# Shaping a minibinder against a B12-binding domain

The target is a B12-binding domain-containing protein, and the sequence used here may represent just one of its domains.

Target sequence: MGKRFADSEYFIADLVYSSEILKVITDMVKPRLAKAAEVKSLGKVVMGTVAGDIHDIGKDIVVFMLDVNGFEVYDLGVDVPAQKFVDKIKESGAPIVGLSGFLTLAYDSMKQTVEAIKNAGLRDRVKIMIGGGQITEEIKKYTGADAYGKDAMVGVSLAKKWSGTG

The binding site lies mainly on helices and their neighboring loops, where hydrophobic and charged side chains mingle. The binder has 69 residues and forms two helices.

Starting binder: HLFSEEEKRAIREMLMRMAMKLLVIFARIIHQIQRDGSLSEEEKRRRREEVRRAKVKLLHRYASLIRQL

Backbone model:
Amino acid sequence: MGKRFADSEYFIADLVYSSEILKVITDMVKPRLAKAAEVKSLGKVVMGTVAGDIHDIGKDIVVFMLDVNGFEVYDLGVDVPAQKFVDKIKESGAPIVGLSGFLTLAYDSMKQTVEAIKNAGLRDRVKIMIGGGQITEEIKKYTGADAYGKDAMVGVSLAKKWSGTG
Amino acid sequence: HLFSEEEKRAIREMLMRMAMKLLVIFARIIHQIQRDGSLSEEEKRRRREEVRRAKVKLLHRYASLIRQL
Repeated sequence: MGKRFADSEYFIADLVYSSEILKVITDMVKPRLAKAAEVKSLGKVVMGTVAGDIHDIGKDIVVFMLDVNGFEVYDLGVDVPAQKFVDKIKESGAPIVGLSGFLTLAYDSMKQTVEAIKNAGLRDRVKIMIGGGQITEEIKKYTGADAYGKDAMVGVSLAKKWSGTG
Repeated sequence: HLFSEEEKRAIREMLMRMAMKLLVIFARIIHQIQRDGSLSEEEKRRRREEVRRAKVKLLHRYASLIRQL
């Protein structure tokens, strides 16, 4: 108990330290940039790991790579109920949705999420990609998603295709 | 004096590596919370949510700087 509490304090300190390092780097770098990097908004993406699944490292890599590439990403976290995806799509107007799932039962949750989006009248306004675990073409068809990807680079490529930037 | 393309590439690569290390750190923190038998499910959920908010904010700052390079 005390050891675990001390470990928690170490992680918080690491986060504060990392934030300060980034600030120093930013202050050193920005004066030597000609102007803001080309700002081409590529679009909004709603991302989450579906209900019943708490795996987030693969999703986090996709979220980060999308962010680096100019997407505005709404990361809902893990174990996300289908209705929360629906609500965020409505709120944000995002045309791209990413569903992550590693466990086999996650595929049913993906299907339920796609159906909730459809039942909310949003299906034709969004493109849905799925990822994680051992996803196959058969699983994509089962869930009703538009595409699937094995890794973060495929996910970024799909988002770029759907945003019209290649 | 502006950065050369080679300098920008090096800085982007450094920032990418730092961000990837942070993702591993965040994953370890989440895992430790999840398997902590001394915490109730509500306490686990609250602490994981605090970690997730910090992760999203910090990683977005890294991505934002990389985009400017």

All structures and effects here come from comparing computer predictions, not from measurements. Each variant is built on and compared with the baseline, the best design so far. Residues belong to the binder unless marked as the target's.

## Helical contacts and the N-terminal loop

Q: What does L15→I/R67→P do to the starting design?

A: It is computed to be strongly unfavorable. Position 15, in helix 1, rests on target I25 either way. In helix 2, R67 forms a salt bridge and a hydrogen bond with target D67 and touches target V68, whereas proline meets only target V39. Those losses and proline's tendency to disrupt helices are plausible causes, though neither change is tested alone. The baseline stays.

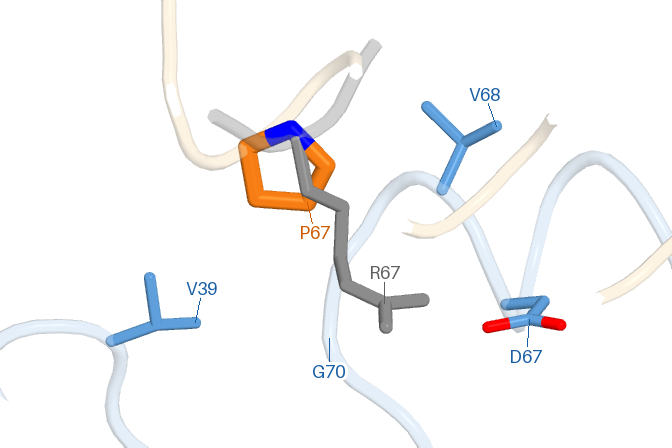
R67→P near target V39, D67, V68 and G70, with the old side chain in gray, the new one in orange and target residues in blue. In every panel, a dashed line is a polar contact in that particular model; some don't hold up in repeat predictions, and the text doesn't count them.

Q: How does L22→P/L65→K fare?

A: This pair is also computed to be strongly unfavorable and is dropped. In the baseline, L22 in helix 1 lies against target S18, and L65 in helix 2 against target T26. The variant cannot be placed reliably on the target, so its contacts are unknown. A proline within a helix or a charge at a packing position could be responsible.

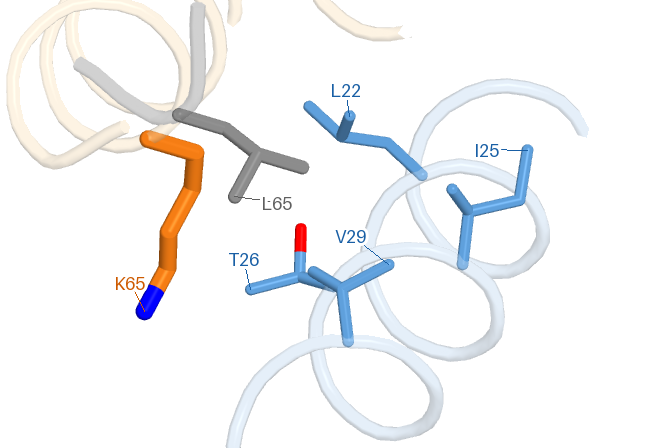
L65→K with target L22, I25, T26 and V29.

Q: What comes of F26→Y/A54→E?

A: The computed effect is neutral, so the baseline holds. Either aromatic ring at position 26 in helix 1 meets target L15, suggesting room for the added hydroxyl. Position 54 in helix 2 has no consistent target contact as alanine or glutamate.

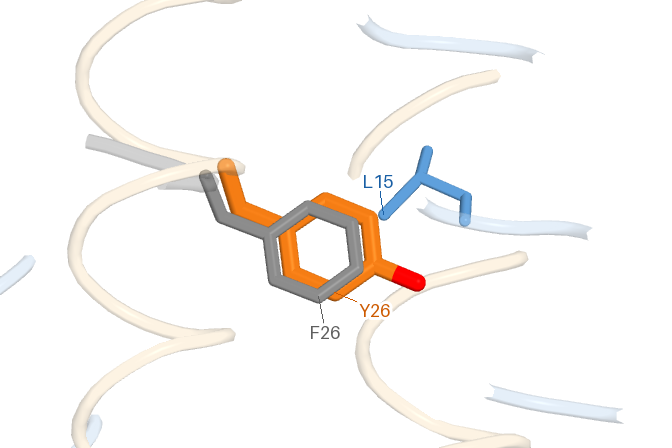
F26→Y beside target L15.

Q: What is the effect of F3→L/R52→N?

A: It is computed to be favorable, and both changes enter the baseline. In the N-terminal loop, L3 gives up phenylalanine's contact with target L33 but still packs against target V29 and R32, keeping the backbone hydrogen bond to the latter. In helix 2, R52 only grazes target G77 and V78, while the shorter N52 rests on target G77 and hydrogen-bonds to the backbone of target D75.

Nearby, salt bridges form from R48 to target D79 and from E49 to target K84, and in helix 1, M18 gains target I21. Helix 2 may sit better against this polar patch, but the credit belongs to the pair.

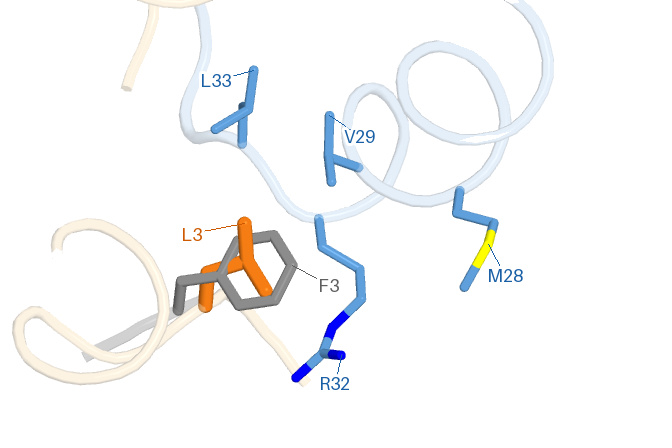
F3→L among target M28, V29, R32 and L33.

Q: Does H1→P make a difference?

A: The variant is computed to be about level with the baseline and is not kept. The first residue hydrogen-bonds to target R32 through its backbone in both versions, which may explain why the side chain matters little. R28 loses contact with target F11 at no evident cost.

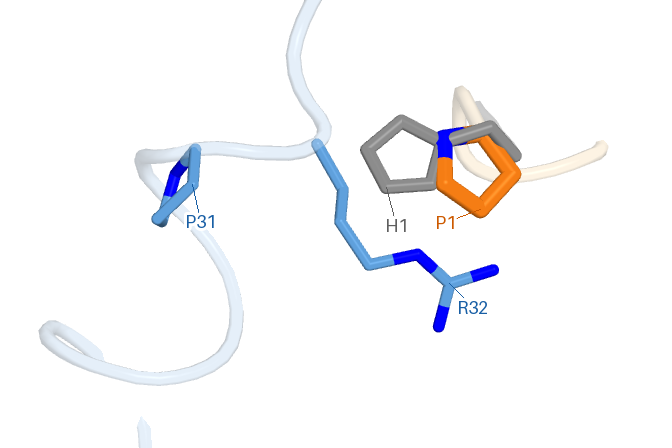
H1→P next to target P31 and R32.

## Around the target helix bearing I57, F64 and V68

Q: What happens with L23→G/R48→M?

A: The computed result is strongly unfavorable, and neither change is retained. L23 in helix 1 packs against target D60 and I61, but glycine, lacking a side chain, only brushes target I57 and I61. In helix 2, methionine cannot keep R48's salt bridge to target D79. Lost packing, a more flexible helix and the missing charge may all contribute.

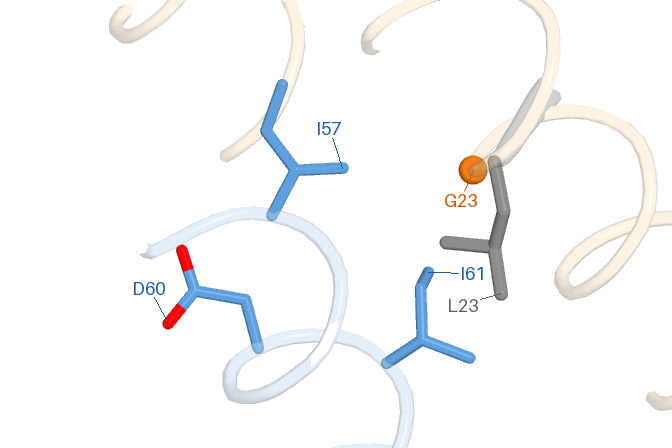
L23→G facing target I57, D60 and I61.

Q: How does A63→E compare with the baseline?

A: It is computed to be highly unfavorable and is set aside. A63 in helix 2 nestles against target F64, D67 and V68. With glutamate, no dependable bound arrangement emerges. The baseline structure suggests that a longer, acidic side chain would crowd this spot and repel target D67.

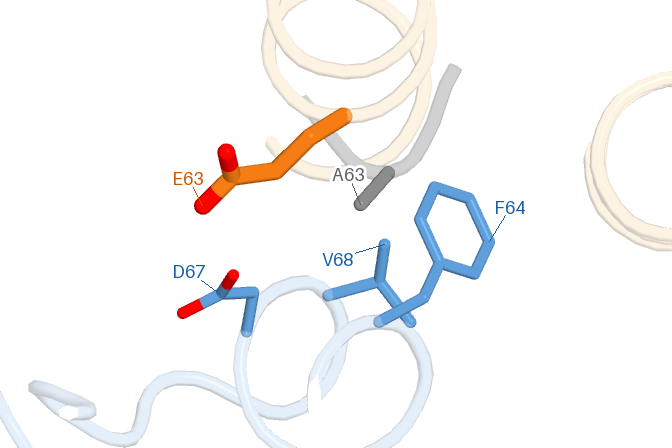
A63→E with target F64, D67 and V68.

Q: What does L23→I do?

A: This change is computed to be favorable and joins F3→L/R52→N in the baseline. Isoleucine keeps leucine's contacts with target D60 and I61 and adds target I57. Elsewhere, I30 reaches target I54, and K55 gains a salt bridge to target D75. Leucine and isoleucine are equal in size but branch at different carbons, so the gain probably reflects shape.

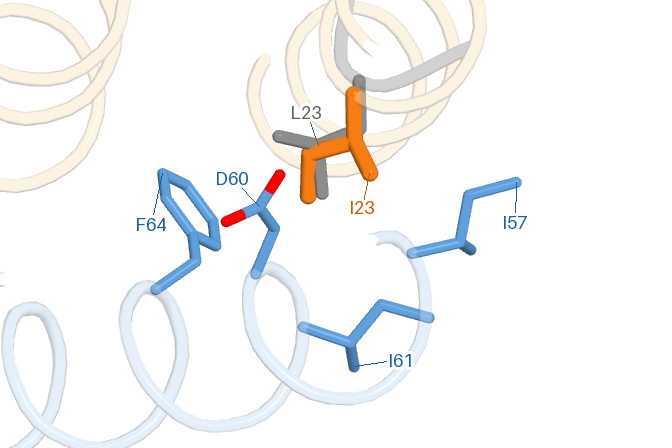
L23→I beside target I57, D60, I61 and F64.

Q: What follows from I23→Y/K55→A?

A: Together they are computed to be strongly unfavorable, leaving the baseline in place. Tyrosine touches target I57 and I61 but no longer target D60. Alanine at position 55 in helix 2 loses lysine's salt bridges to target D60 and D75 and makes no lasting contact. An oversized ring, the lost charge pairing or both could explain the drop.

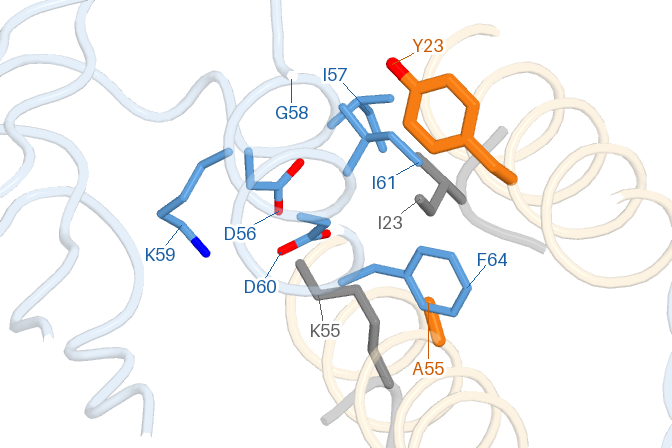
I23→Y/K55→A with target D56, I57, K59, D60, I61 and F64.

Q: How does A63→I turn out?

A: A large unfavorable effect is computed, so alanine stays. Isoleucine touches the same target residues, F64, D67 and V68, yet more distant contacts shift. I23 trades target I57 for target F64, I30 leaves target I54, and R48 loses its bridge to target D79. Since both an acidic and a hydrophobic replacement fare badly, size is the likely problem: extra bulk here may push the binder out of position.

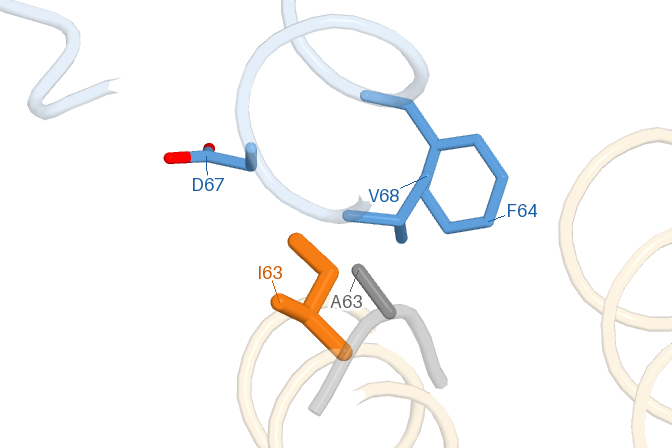
A63→I against target F64, D67 and V68.

## The target's N-terminal helices and the adjoining surface

Q: What is the result of I29→L/Q32→Y?

A: The pair is computed to be neutral and is not adopted. Both helix 1 positions touch target F11 before and after, and tyrosine also reaches target D7. An extra contact need not mean stronger predicted binding.

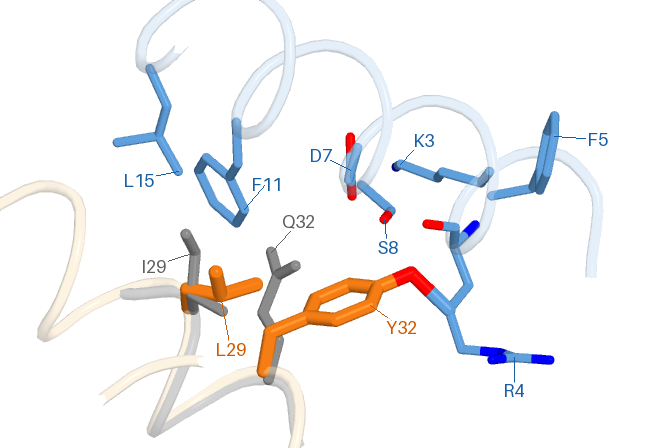
I29→L/Q32→Y near target D7, S8, F11 and L15.

Q: What about L3→Q/L65→T?

A: This variant is computed to be unfavorable, and both leucines remain. Glutamine loses L3's packing against target V29 and R32, along with the backbone hydrogen bond. H1 and L2 also lose their hold on target R32. In helix 2, L65 rests on target T26, whereas threonine only skims target L22 and T26. Both changes make a packing position more polar, and either may account for the result.

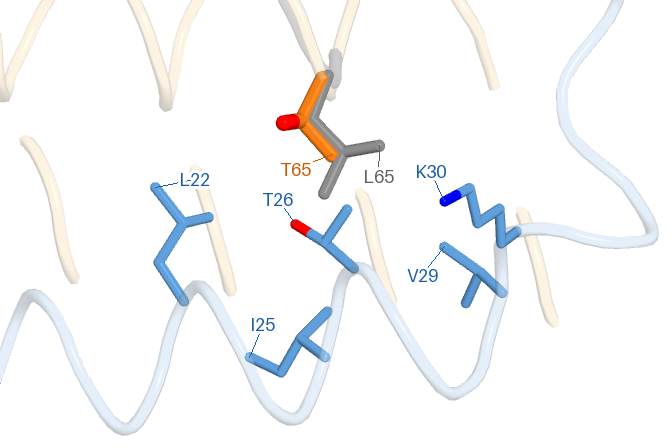
L65→T with target L22, I25, T26, V29 and K30.

Q: Does I11→W alter the picture?

A: Essentially no change is computed, and the baseline stands. I11 in helix 1 contacts target V29, while tryptophan spreads over target I25, M28 and V29. The position appears to have room for a large ring, though the contacts do not explain why wider coverage brings no gain.

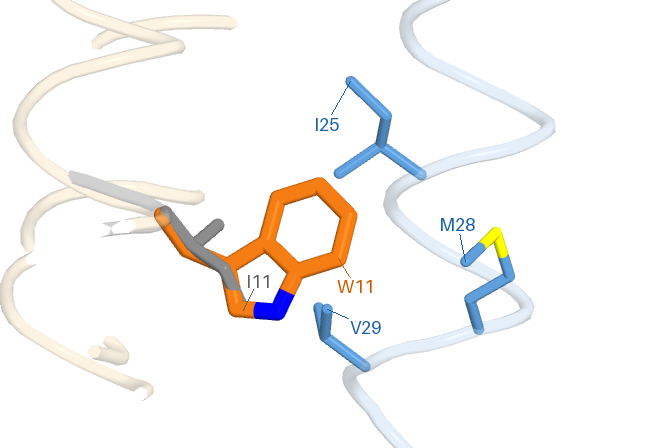
I11→W alongside target I25, M28 and V29.

Q: How does M20→F fare?

A: It is computed to be neutral, so methionine is kept. M20 in helix 1 touches target I61 and F64, and phenylalanine only the latter. K55's bridge to target D75 and L59's contact with target F64 also disappear, which suggests that neither is essential.

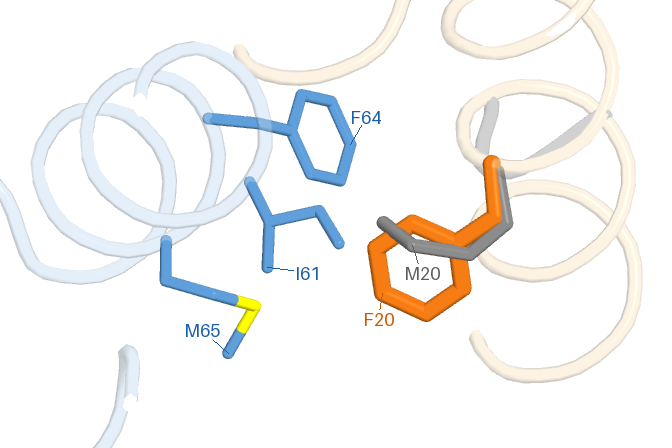
M20→F near target I61, F64 and M65.

Q: What does I25→W/I30→V bring?

A: The computed outcome roughly matches the baseline, which is retained. In helix 1, tryptophan keeps I25's contacts with target F11 and D14 but loses target L15. Valine gives up I30's contact with target I54 and just grazes target D56. Other contacts rearrange: F26 moves from target L15 to target F11, V51 gains target F11, and A54 gains target L15. Gains and losses may roughly cancel.

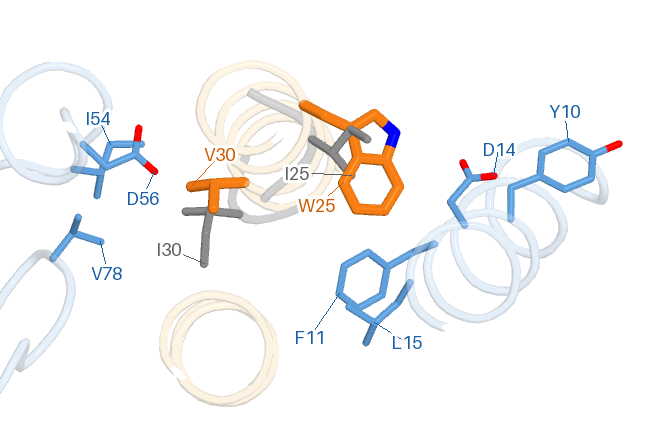
I25→W/I30→V with target F11, D14, L15, I54 and D56.

Q: What happens with L15→Y/A27→G?

A: These helix 1 changes are computed to be unfavorable and are not carried forward. Tyrosine keeps the contact with target I25 and adds target L22. A27 sits against target I57, but glycine scarcely reaches target D56 and I57. In helix 2, L58 and L59 lose target S19 and F64, respectively. Glycine may loosen the helix, or tyrosine may shift the binder, and this pair cannot separate the two.

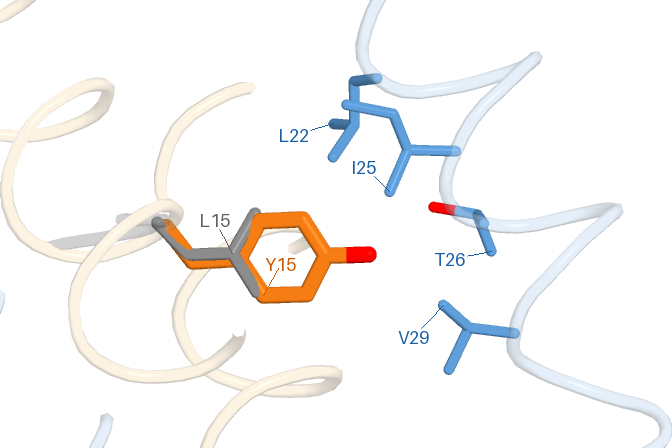
L15→Y beside target L22, I25, T26 and V29.

Q: What is the effect of I23→R?

A: It is computed to be strongly unfavorable, so isoleucine stays. Arginine still packs against target I57, D60 and I61, and adds a hydrogen bond to the backbone of target I57. However, I30 loses target I54, N52 loses target G77, and K55's bridge to target D75 gives way to one with target D56. A long, charged side chain probably fits poorly between the target's two isoleucines, even with an aspartate nearby.

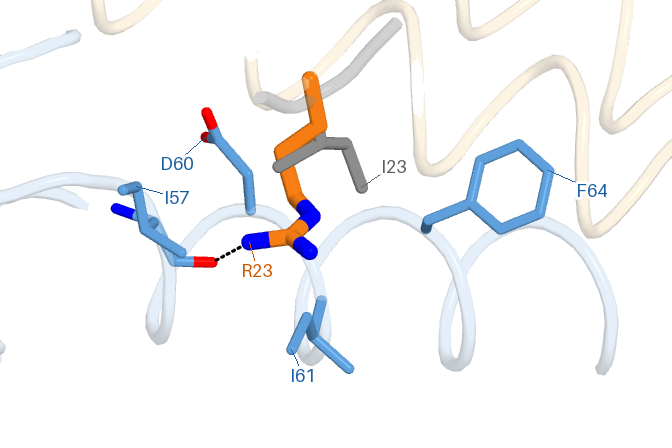
I23→R facing target I57, D60, I61 and F64.

## The whole interface

The best design carries F3→L/L23→I/R52→N and is computed to be far more favorable than the start.

Final binder: HLLSEEEKRAIREMLMRMAMKLIVIFARIIHQIQRDGSLSEEEKRRRREEVNRAKVKLLHRYASLIRQL

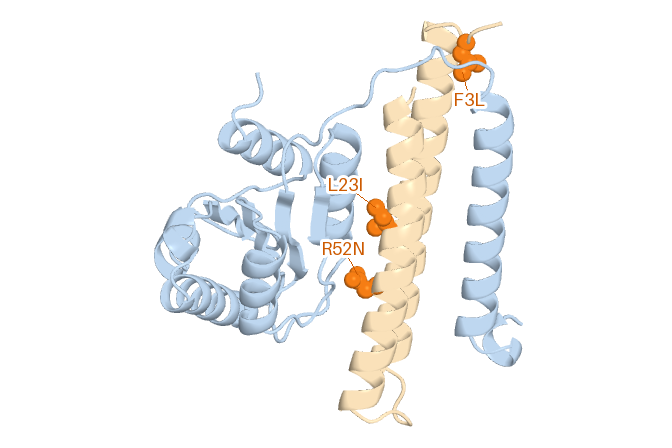
The final complex, with the target in pale blue, the binder in pale orange and the side chains changed by F3→L/L23→I/R52→N as orange spheres.

The clearest preferences come from single changes. At position 23, facing target I57, D60 and I61, the predictions favor a medium-sized hydrophobic side chain, with isoleucine ahead of leucine and far ahead of arginine. At position 63, against target F64, D67 and V68, they strongly favor small alanine over glutamate or isoleucine.

Paired changes give less certain guidance. The predictions favor leucine at position 3, beside target V29 and R32, together with asparagine at 52, which bonds to the backbone of target D75. They also support keeping L65 against target T26, A27 against target I57, and the positive charges of R48, K55 and R67 opposite target aspartates.

Positions 1, 11, 20, 25, 26, 29, 30, 32 and 54 accept the replacements tried without predicted gain. Beyond bulk at 63 and arginine at 23, the paired results suggest avoiding proline or glycine at helical contacts, tyrosine at 23, and polar replacements for L3 and L65.